Client: The target is a DUF600 domain-containing protein: MTYEDLYRRIAQIVFSCGPKGARELIVKAELFADDEGGEYQFDYLDENGEPDWFEPDAQAIGDLTEALKDFQQYFVDNEMTEGKPVWNKCIVVINVPEESISIDVQYE

The starting design is an 81-residue minibinder: MRVITVRDPENPDREVEVRYEILGYDPEREVGIVKIIIDRTAYHAIIRAASLEEFERLVLARIRRLVARYFREVRARAAAQ

A model of the two together, with the target as the first chain:
Amino acid sequence: MTYEDLYRRIAQIVFSCGPKGARELIVKAELFADDEGGEYQFDYLDENGEPDWFEPDAQAIGDLTEALKDFQQYFVDNEMTEGKPVWNKCIVVINVPEESISIDVQYE
Amino acid sequence: MRVITVRDPENPDREVEVRYEILGYDPEREVGIVKIIIDRTAYHAIIRAASLEEFERLVLARIRRLVARYFREVRARAAAQ
């Protein structure tokens, strides 16, 4: 699976969860190394640019967790960790009208 | 929805109300999902546990970790002012 395929897979999951009228979707994720799952904050900006939070269903959260773990593994398999442990935190931002995604991985 | 009060581990005189709701636990997959609200922030945590009883204990442990983070962020913002 390519880097672009992983990006698209993550985007499709997050985009499908967005509330109606959202202009921007913001997902802050932390994945735990001990197979313990993850922690998420799901926020969006509404039509007026006002922030609020949203609640994906359990299936979507599970799918996202699997996609992000595969994304972590891509970094490991392709030696993209710069000699450090793989990132365990990221921020996903979707611009809804532009249908664009950014994923900012964060090293501690 | 349950409501508990959790103390800052670094300053026991400080505390915050935490609301949480177990959204589900799947005994075949041994995983549960809990929504945790601290102040104005909502978290969704996925926690692997061998039983519902273990899951409930791990939820409380996760809440304590999130509360510690919450108070560290509060202190950091105060220092930046």

How does it sit on the target?

Consultant: The predictions give it no reliable placement, so there are no contacts to describe. All the structures and binding effects we discuss are computed, not measured.

Client: Is it true that R29N, A45Q and R69K together would leave binding unaffected?

Consultant: Yes, predicted binding is essentially unaffected. These mutations lie in a binder loop, its fourth strand and its first helix, respectively. The binder's placement is uncertain before and after, and the starting design remains the current lead.

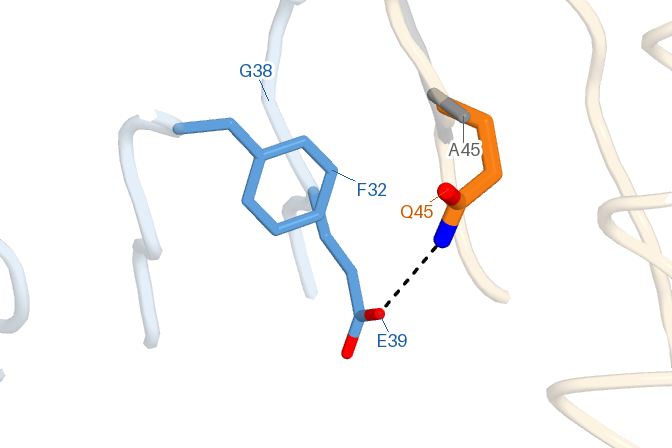
A45Q near target Phe32, Gly38 and Glu39, with the old side chain gray, the new one orange and target residues blue. Each close-up shows one of several predicted models, with close polar atoms joined by dashes; the text goes by what most predictions agree on, which may be fewer bonds.

Client: Would you keep the A42W candidate or drop it?

Consultant: Drop it; predicted binding suffers. A small methyl group on the binder's fourth strand becomes a bulky indole, but neither version docks convincingly, so contacts can't explain the decline.

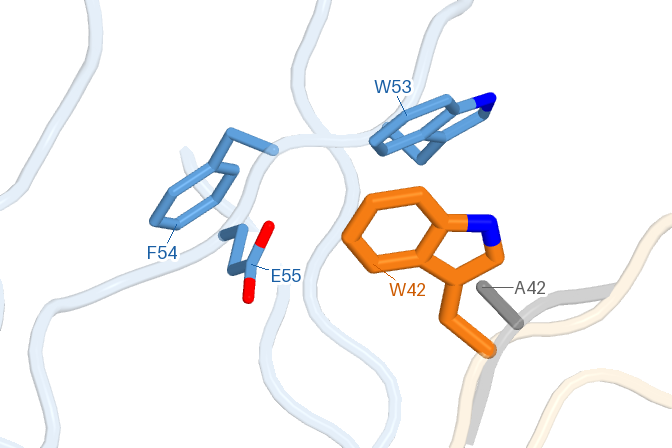
A42W with target Trp53, Phe54 and Glu55.

Client: I'm tempted to drop I47V from the panel. Would that mean missing a better binder?

Consultant: No, it is expected to bind about the same. Valine is a carbon shorter than isoleucine and similarly suits the binder's fourth strand. The binder still has no settled position.

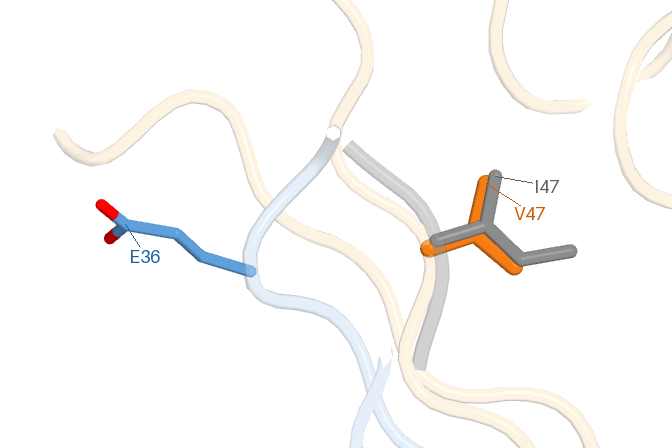
I47V with target Glu36.

Client: Were the binder to carry I47V with R62E and R65E, how would it fare?

Consultant: Likely worse than the current lead, by prediction. Since I47V alone is neutral, suspicion falls on the charge reversals in the binder's helix. Added negative charge may suit this acidic target poorly, though there is no dependable pose to confirm that.

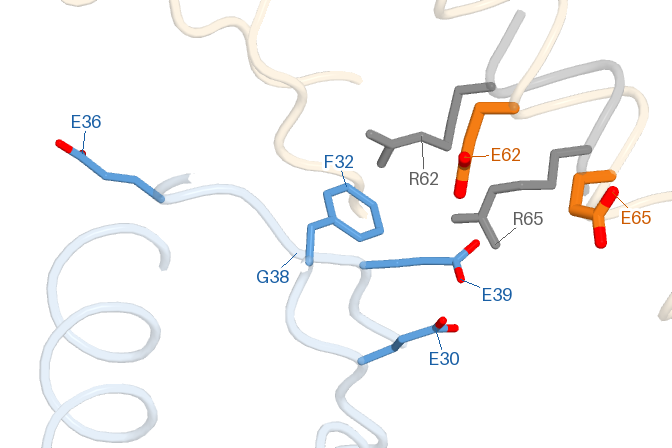
R62E and R65E with target Glu30, Phe32, Glu36 and Glu39.

Client: Would L66E leave binding unaffected?

Consultant: No, modelled binding drops. Swapping a hydrophobic residue in the binder's helix for an acid could disturb its packing or repel the target. With neither version reliably placed, both explanations are conjecture.

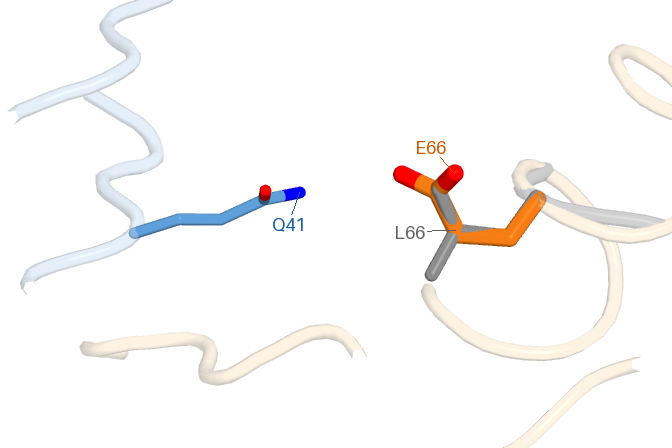
L66E with target Gln41, the old binder laid onto the new pose.

Client: Would you keep a candidate with A42D, R48K and R65M?

Consultant: Drop it; computed binding suffers. The binder's fourth strand gains an acid and trades one base for another, while its helix loses a positive charge. The docking stays unresolved, and I can't single out one mutation.

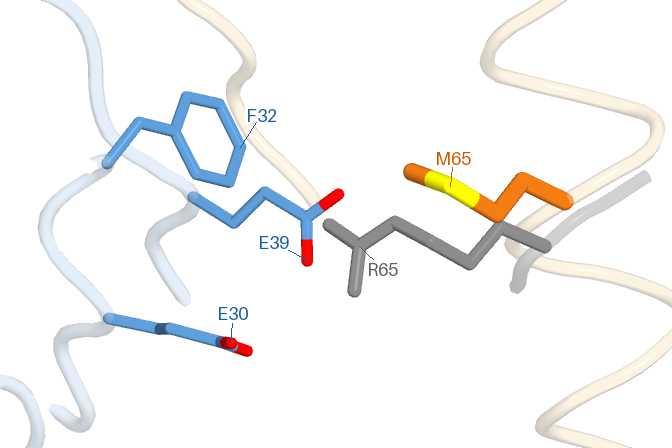
R65M with target Glu30, Phe32 and Glu39.

Client: If I drop A42P, am I missing a better binder?

Consultant: Yes, keep it; it is predicted to bind far better and becomes the current lead. The binder now takes a definite position, with its Pro42 against target Trp53. Its fourth strand pairs with the target through backbone hydrogen bonds, including binder His44 to target Tyr40 and binder Arg48 to target Glu36.

Proline's ring sits well against aromatic faces, and it also restricts the backbone. Because tryptophan does worse here, I infer that shape and rigidity matter more than added hydrophobic bulk.

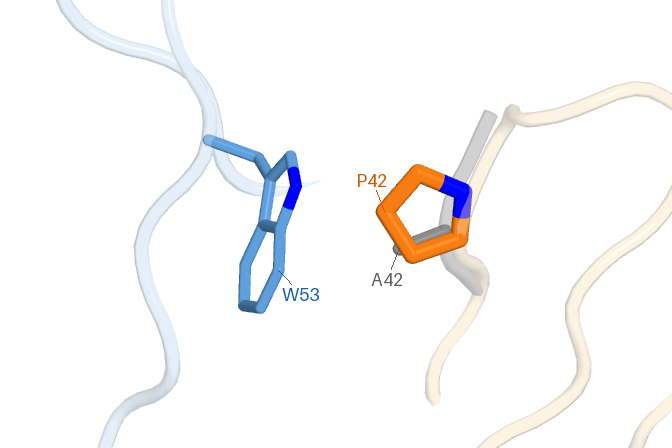
A42P with target Trp53.

Client: How would L66A fare against that lead?

Consultant: Likely far worse, the predictions say. Leu66 in the binder's helix rests against target Glu39, and with alanine the binder has no reliable placement. As glutamate also does poorly here, leucine's hydrophobic bulk may support the interface, the binder's own fold or both.

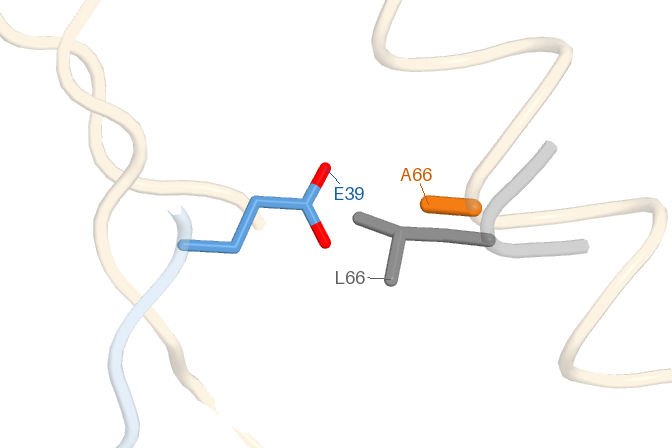
L66A with target Glu39.

Client: Is it true that I33L, Y43H and H44K would make no difference?

Consultant: No, predicted binding falls sharply. In the current lead, Ile33 on the binder's third strand meets Ala58 and Ile61 of a target helix. On the fourth strand, binder Tyr43 lies against target Gln41, and binder His44 against target Phe42, Glu55 and Ile61. The candidate loses its defined pose. Lysine may be ill suited to that partly hydrophobic patch, but any of the mutations could contribute.

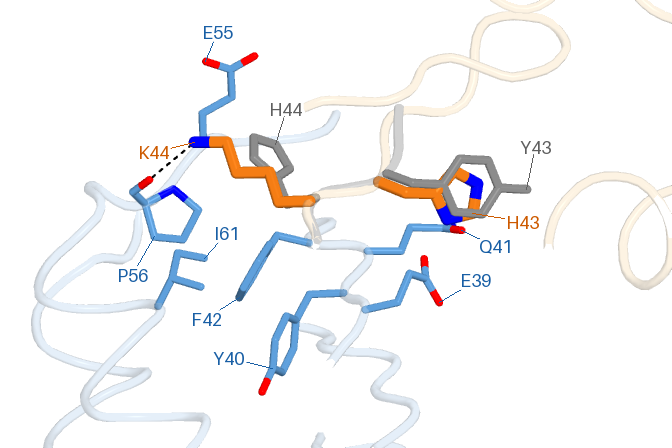
H44K and Y43H with target Tyr40, Gln41, Phe42, Glu55 and Ile61.

Client: Keep R48E or drop it?

Consultant: Drop it; modelled binding suffers badly. Binder Arg48 lies against target Glu36 and bonds to it backbone to backbone, whereas the glutamate version can't be placed with confidence. That target loop also carries Asp35, so repulsion between acids is a plausible cause.

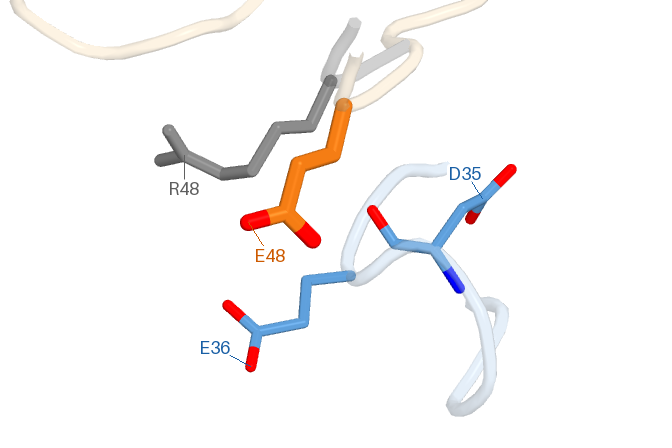
R48E with target Asp35 and Glu36.

Client: I'm tempted to leave out H44F. Would I miss a better binder?

Consultant: Yes, keep it; it is computed to bind far better, and it joins A42P in the current lead. Binder Phe44 has the same partners as the histidine: a backbone hydrogen bond to target Tyr40 and packing against target Phe42, Glu55 and Ile61. The gain presumably comes from a better match to those neighbors. A phenyl ring can nestle against phenylalanine and isoleucine without the cost of stripping water from histidine's polar nitrogens.

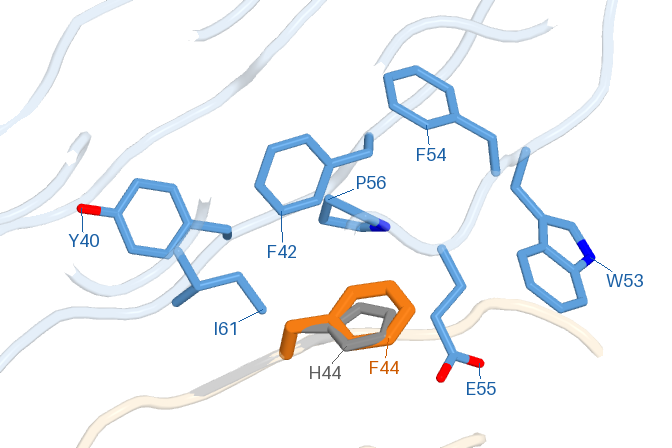
H44F with target Tyr40, Phe42, Glu55 and Ile61.

Client: Were the binder to carry Y43F, A45F and L58K, how would it compare?

Consultant: It is predicted to bind better, and all three carry forward into the current lead. Binder Phe43 keeps the tyrosine's contact with target Gln41. Where binder Ala45 only grazes target Gly38 and Glu39, Phe45 presses against target Phe32 and Glu39. In the binder's helix, Leu58 has no lasting target contact, but Lys58 forms a salt bridge with target Glu36.

Elsewhere, binder Arg62 and Arg69 lose their salt bridges to target Glu39 and Glu30, respectively, and binder Leu66 leaves target Glu39. The new aromatic contact and charge pair may outweigh those losses, though this candidate can't divide the credit.

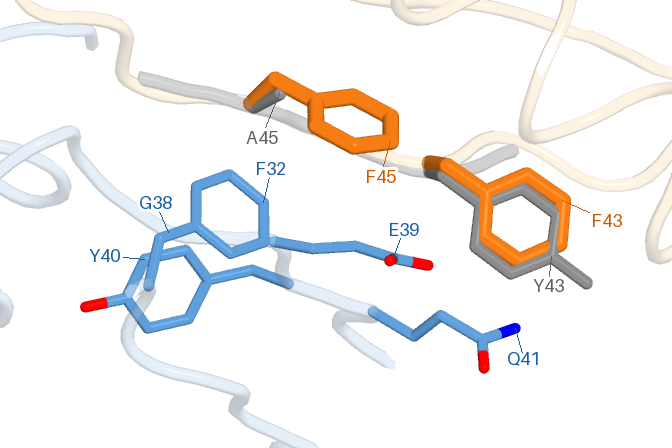
Y43F and A45F with target Phe32, Gly38, Glu39 and Gln41.

Client: Is it true that L23R would leave binding unaffected?

Consultant: Yes, essentially, as modelled. Leu23 on the binder's second strand only brushes target Glu55. Arginine makes a salt bridge with it, and binder Lys35 gains contact with target Trp53. An exposed charge pair may earn little more than it costs in lost hydration. The current lead stays.

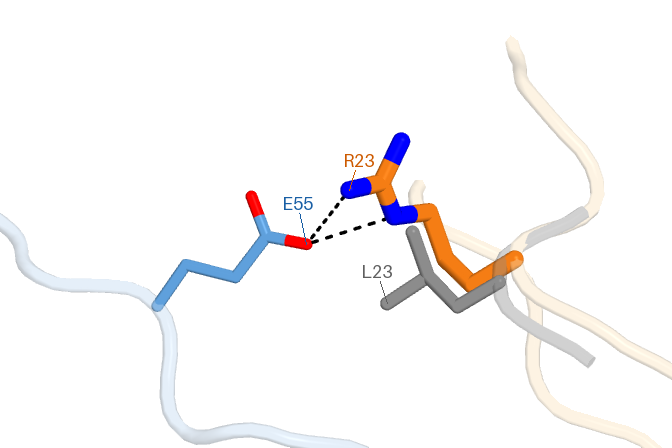
L23R with target Glu55.

Client: Would you keep or drop I46V?

Consultant: Either way; predicted binding hardly shifts, so the current lead retains isoleucine. Binder Ile46 covers target Gly37, Gly38, Ile61 and Thr65. Valine gives up the packing against target Gly38 and Ile61 but preserves the rest, along with the backbone hydrogen bond to Gly38. A smaller branched side chain seems sufficient while the strands stay paired.

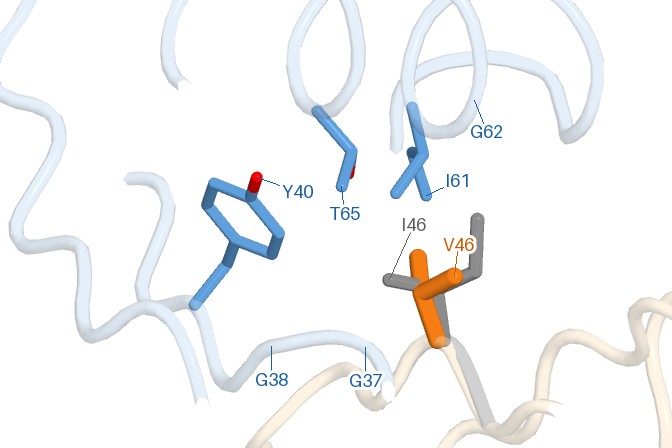
I46V with target Gly37, Gly38, Ile61 and Thr65.

Client: Would dropping K35H mean missing a better binder?

Consultant: No, drop it; expected binding declines. Lys35 on the binder's third strand forms a salt bridge with target Glu55, while histidine leans on target Trp53 instead. Histidine is shorter and mostly uncharged, and its ring contact apparently doesn't replace this particular charge pair.

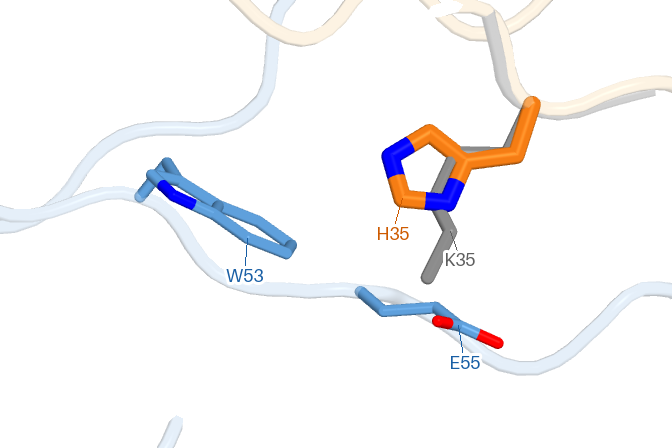
K35H with target Trp53 and Glu55.

Client: How would a candidate with F45L, R48P and R62Q fare?

Consultant: Likely on par with the current lead in predicted binding, so it isn't adopted. Binder Leu45 still touches target Glu39 but loses target Phe32. Binder Gln62 retains the arginine's contact with that ring.

Binder Arg48 has a salt bridge to target Asp35 and hydrogen bonds to the backbone of target Asp35 and Glu36. Proline gives these up and simply rests against target Asp35, Glu36 and Gly37, but it also removes a positive charge near target Lys69. Meanwhile binder Arg65 gains packing with target Phe32 and a salt bridge to target Glu39, and binder Lys58 loses its bridge to target Glu36. The gains and losses may cancel.

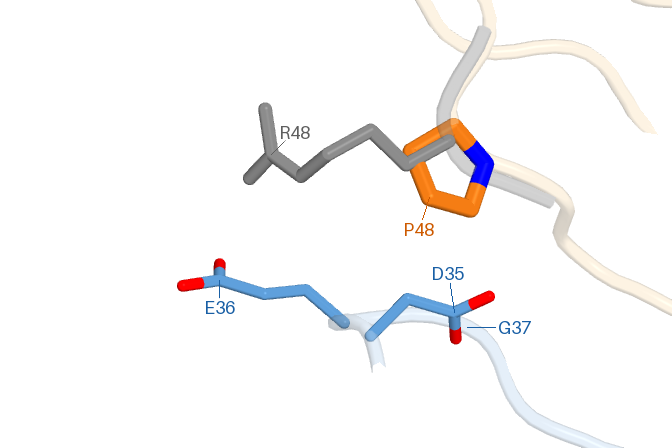
R48P with target Asp35, Glu36 and Gly37.

Client: Is it true that F43Y would leave binding as it is?

Consultant: Yes, computed binding is essentially unchanged, and the binder keeps Phe43. Either ring lies against target Gln41, so the hydroxyl seems unimportant. That suggests the earlier gain from Y43F, A45F and L58K comes mainly from one or both of the latter two.

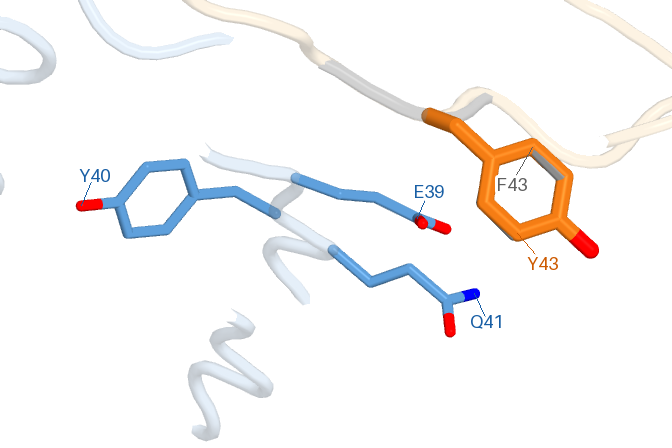
F43Y with target Glu39, Tyr40 and Gln41.

Client: Would you keep the F45K candidate or drop it?

Consultant: Drop it; predicted binding is far worse. Binder Lys45 still touches target Glu39 and adds a salt bridge to it, but the contact with target Phe32 disappears. Binder Ile46 also loses target Ile61, and binder Arg48 loses its packing and backbone bond with target Glu36, although binder Arg62 gains a hydrogen bond to that residue's backbone.

The candidate with Leu45 loses the same aromatic contact without a decline, albeit with other mutations that may compensate. I therefore suspect that lysine does additional harm by unsettling the neighboring strand pairing.

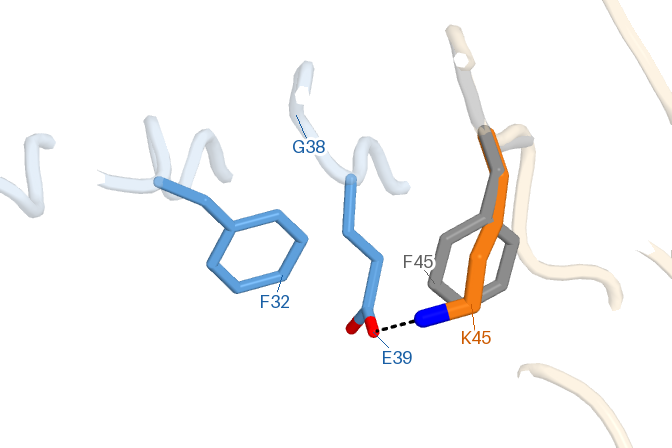
F45K with target Phe32, Gly38 and Glu39.

Client: Which design comes out best overall?

Consultant: The one carrying A42P, Y43F, H44F, A45F and L58K. It is predicted to bind far better than the start, with a confidently modelled interface. Its sequence is: MRVITVRDPENPDREVEVRYEILGYDPEREVGIVKIIIDRTPFFFIIRAASLEEFERKVLARIRRLVARYFREVRARAAAQ

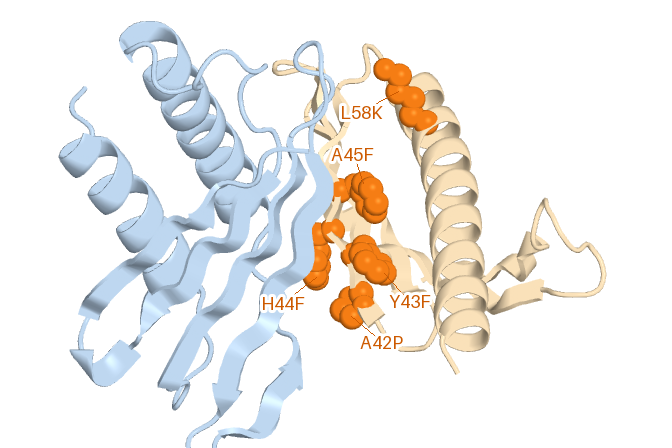
The whole final complex, with the target pale blue, the binder pale orange and side chains that differ from the start as orange spheres.

Client: So what does this target want from a binder?

Consultant: The predictions favor a strand that pairs with the target's backbone, with binder positions 44, 46 and 48 bonding to target Tyr40, Gly38 and Glu36. The clearest side-chain preferences are proline at binder position 42, against target Trp53, and phenylalanine at 44, against target Phe42 and Ile61. Along the same binder strand, position 43 accepts phenylalanine or tyrosine, 45 appears to favor a hydrophobic residue such as phenylalanine reaching target Phe32, and 46 accepts isoleucine or valine.

Around that core, the best model sets positive charges against target acids: binder Lys35 with Glu55, Arg48 with Asp35, Lys58 with Glu36 and Arg69 with Glu39. Not all of these are shown to be necessary.

The predictions argue against glutamate at binder position 48, added acids on the helix, lysine at 45, tryptophan at 42 and histidine at 35. Trimming binder Leu66 is also costly in the design where it is tried. An extra salt bridge doesn't guarantee better predicted binding, especially when it comes at the expense of hydrophobic packing and backbone pairing.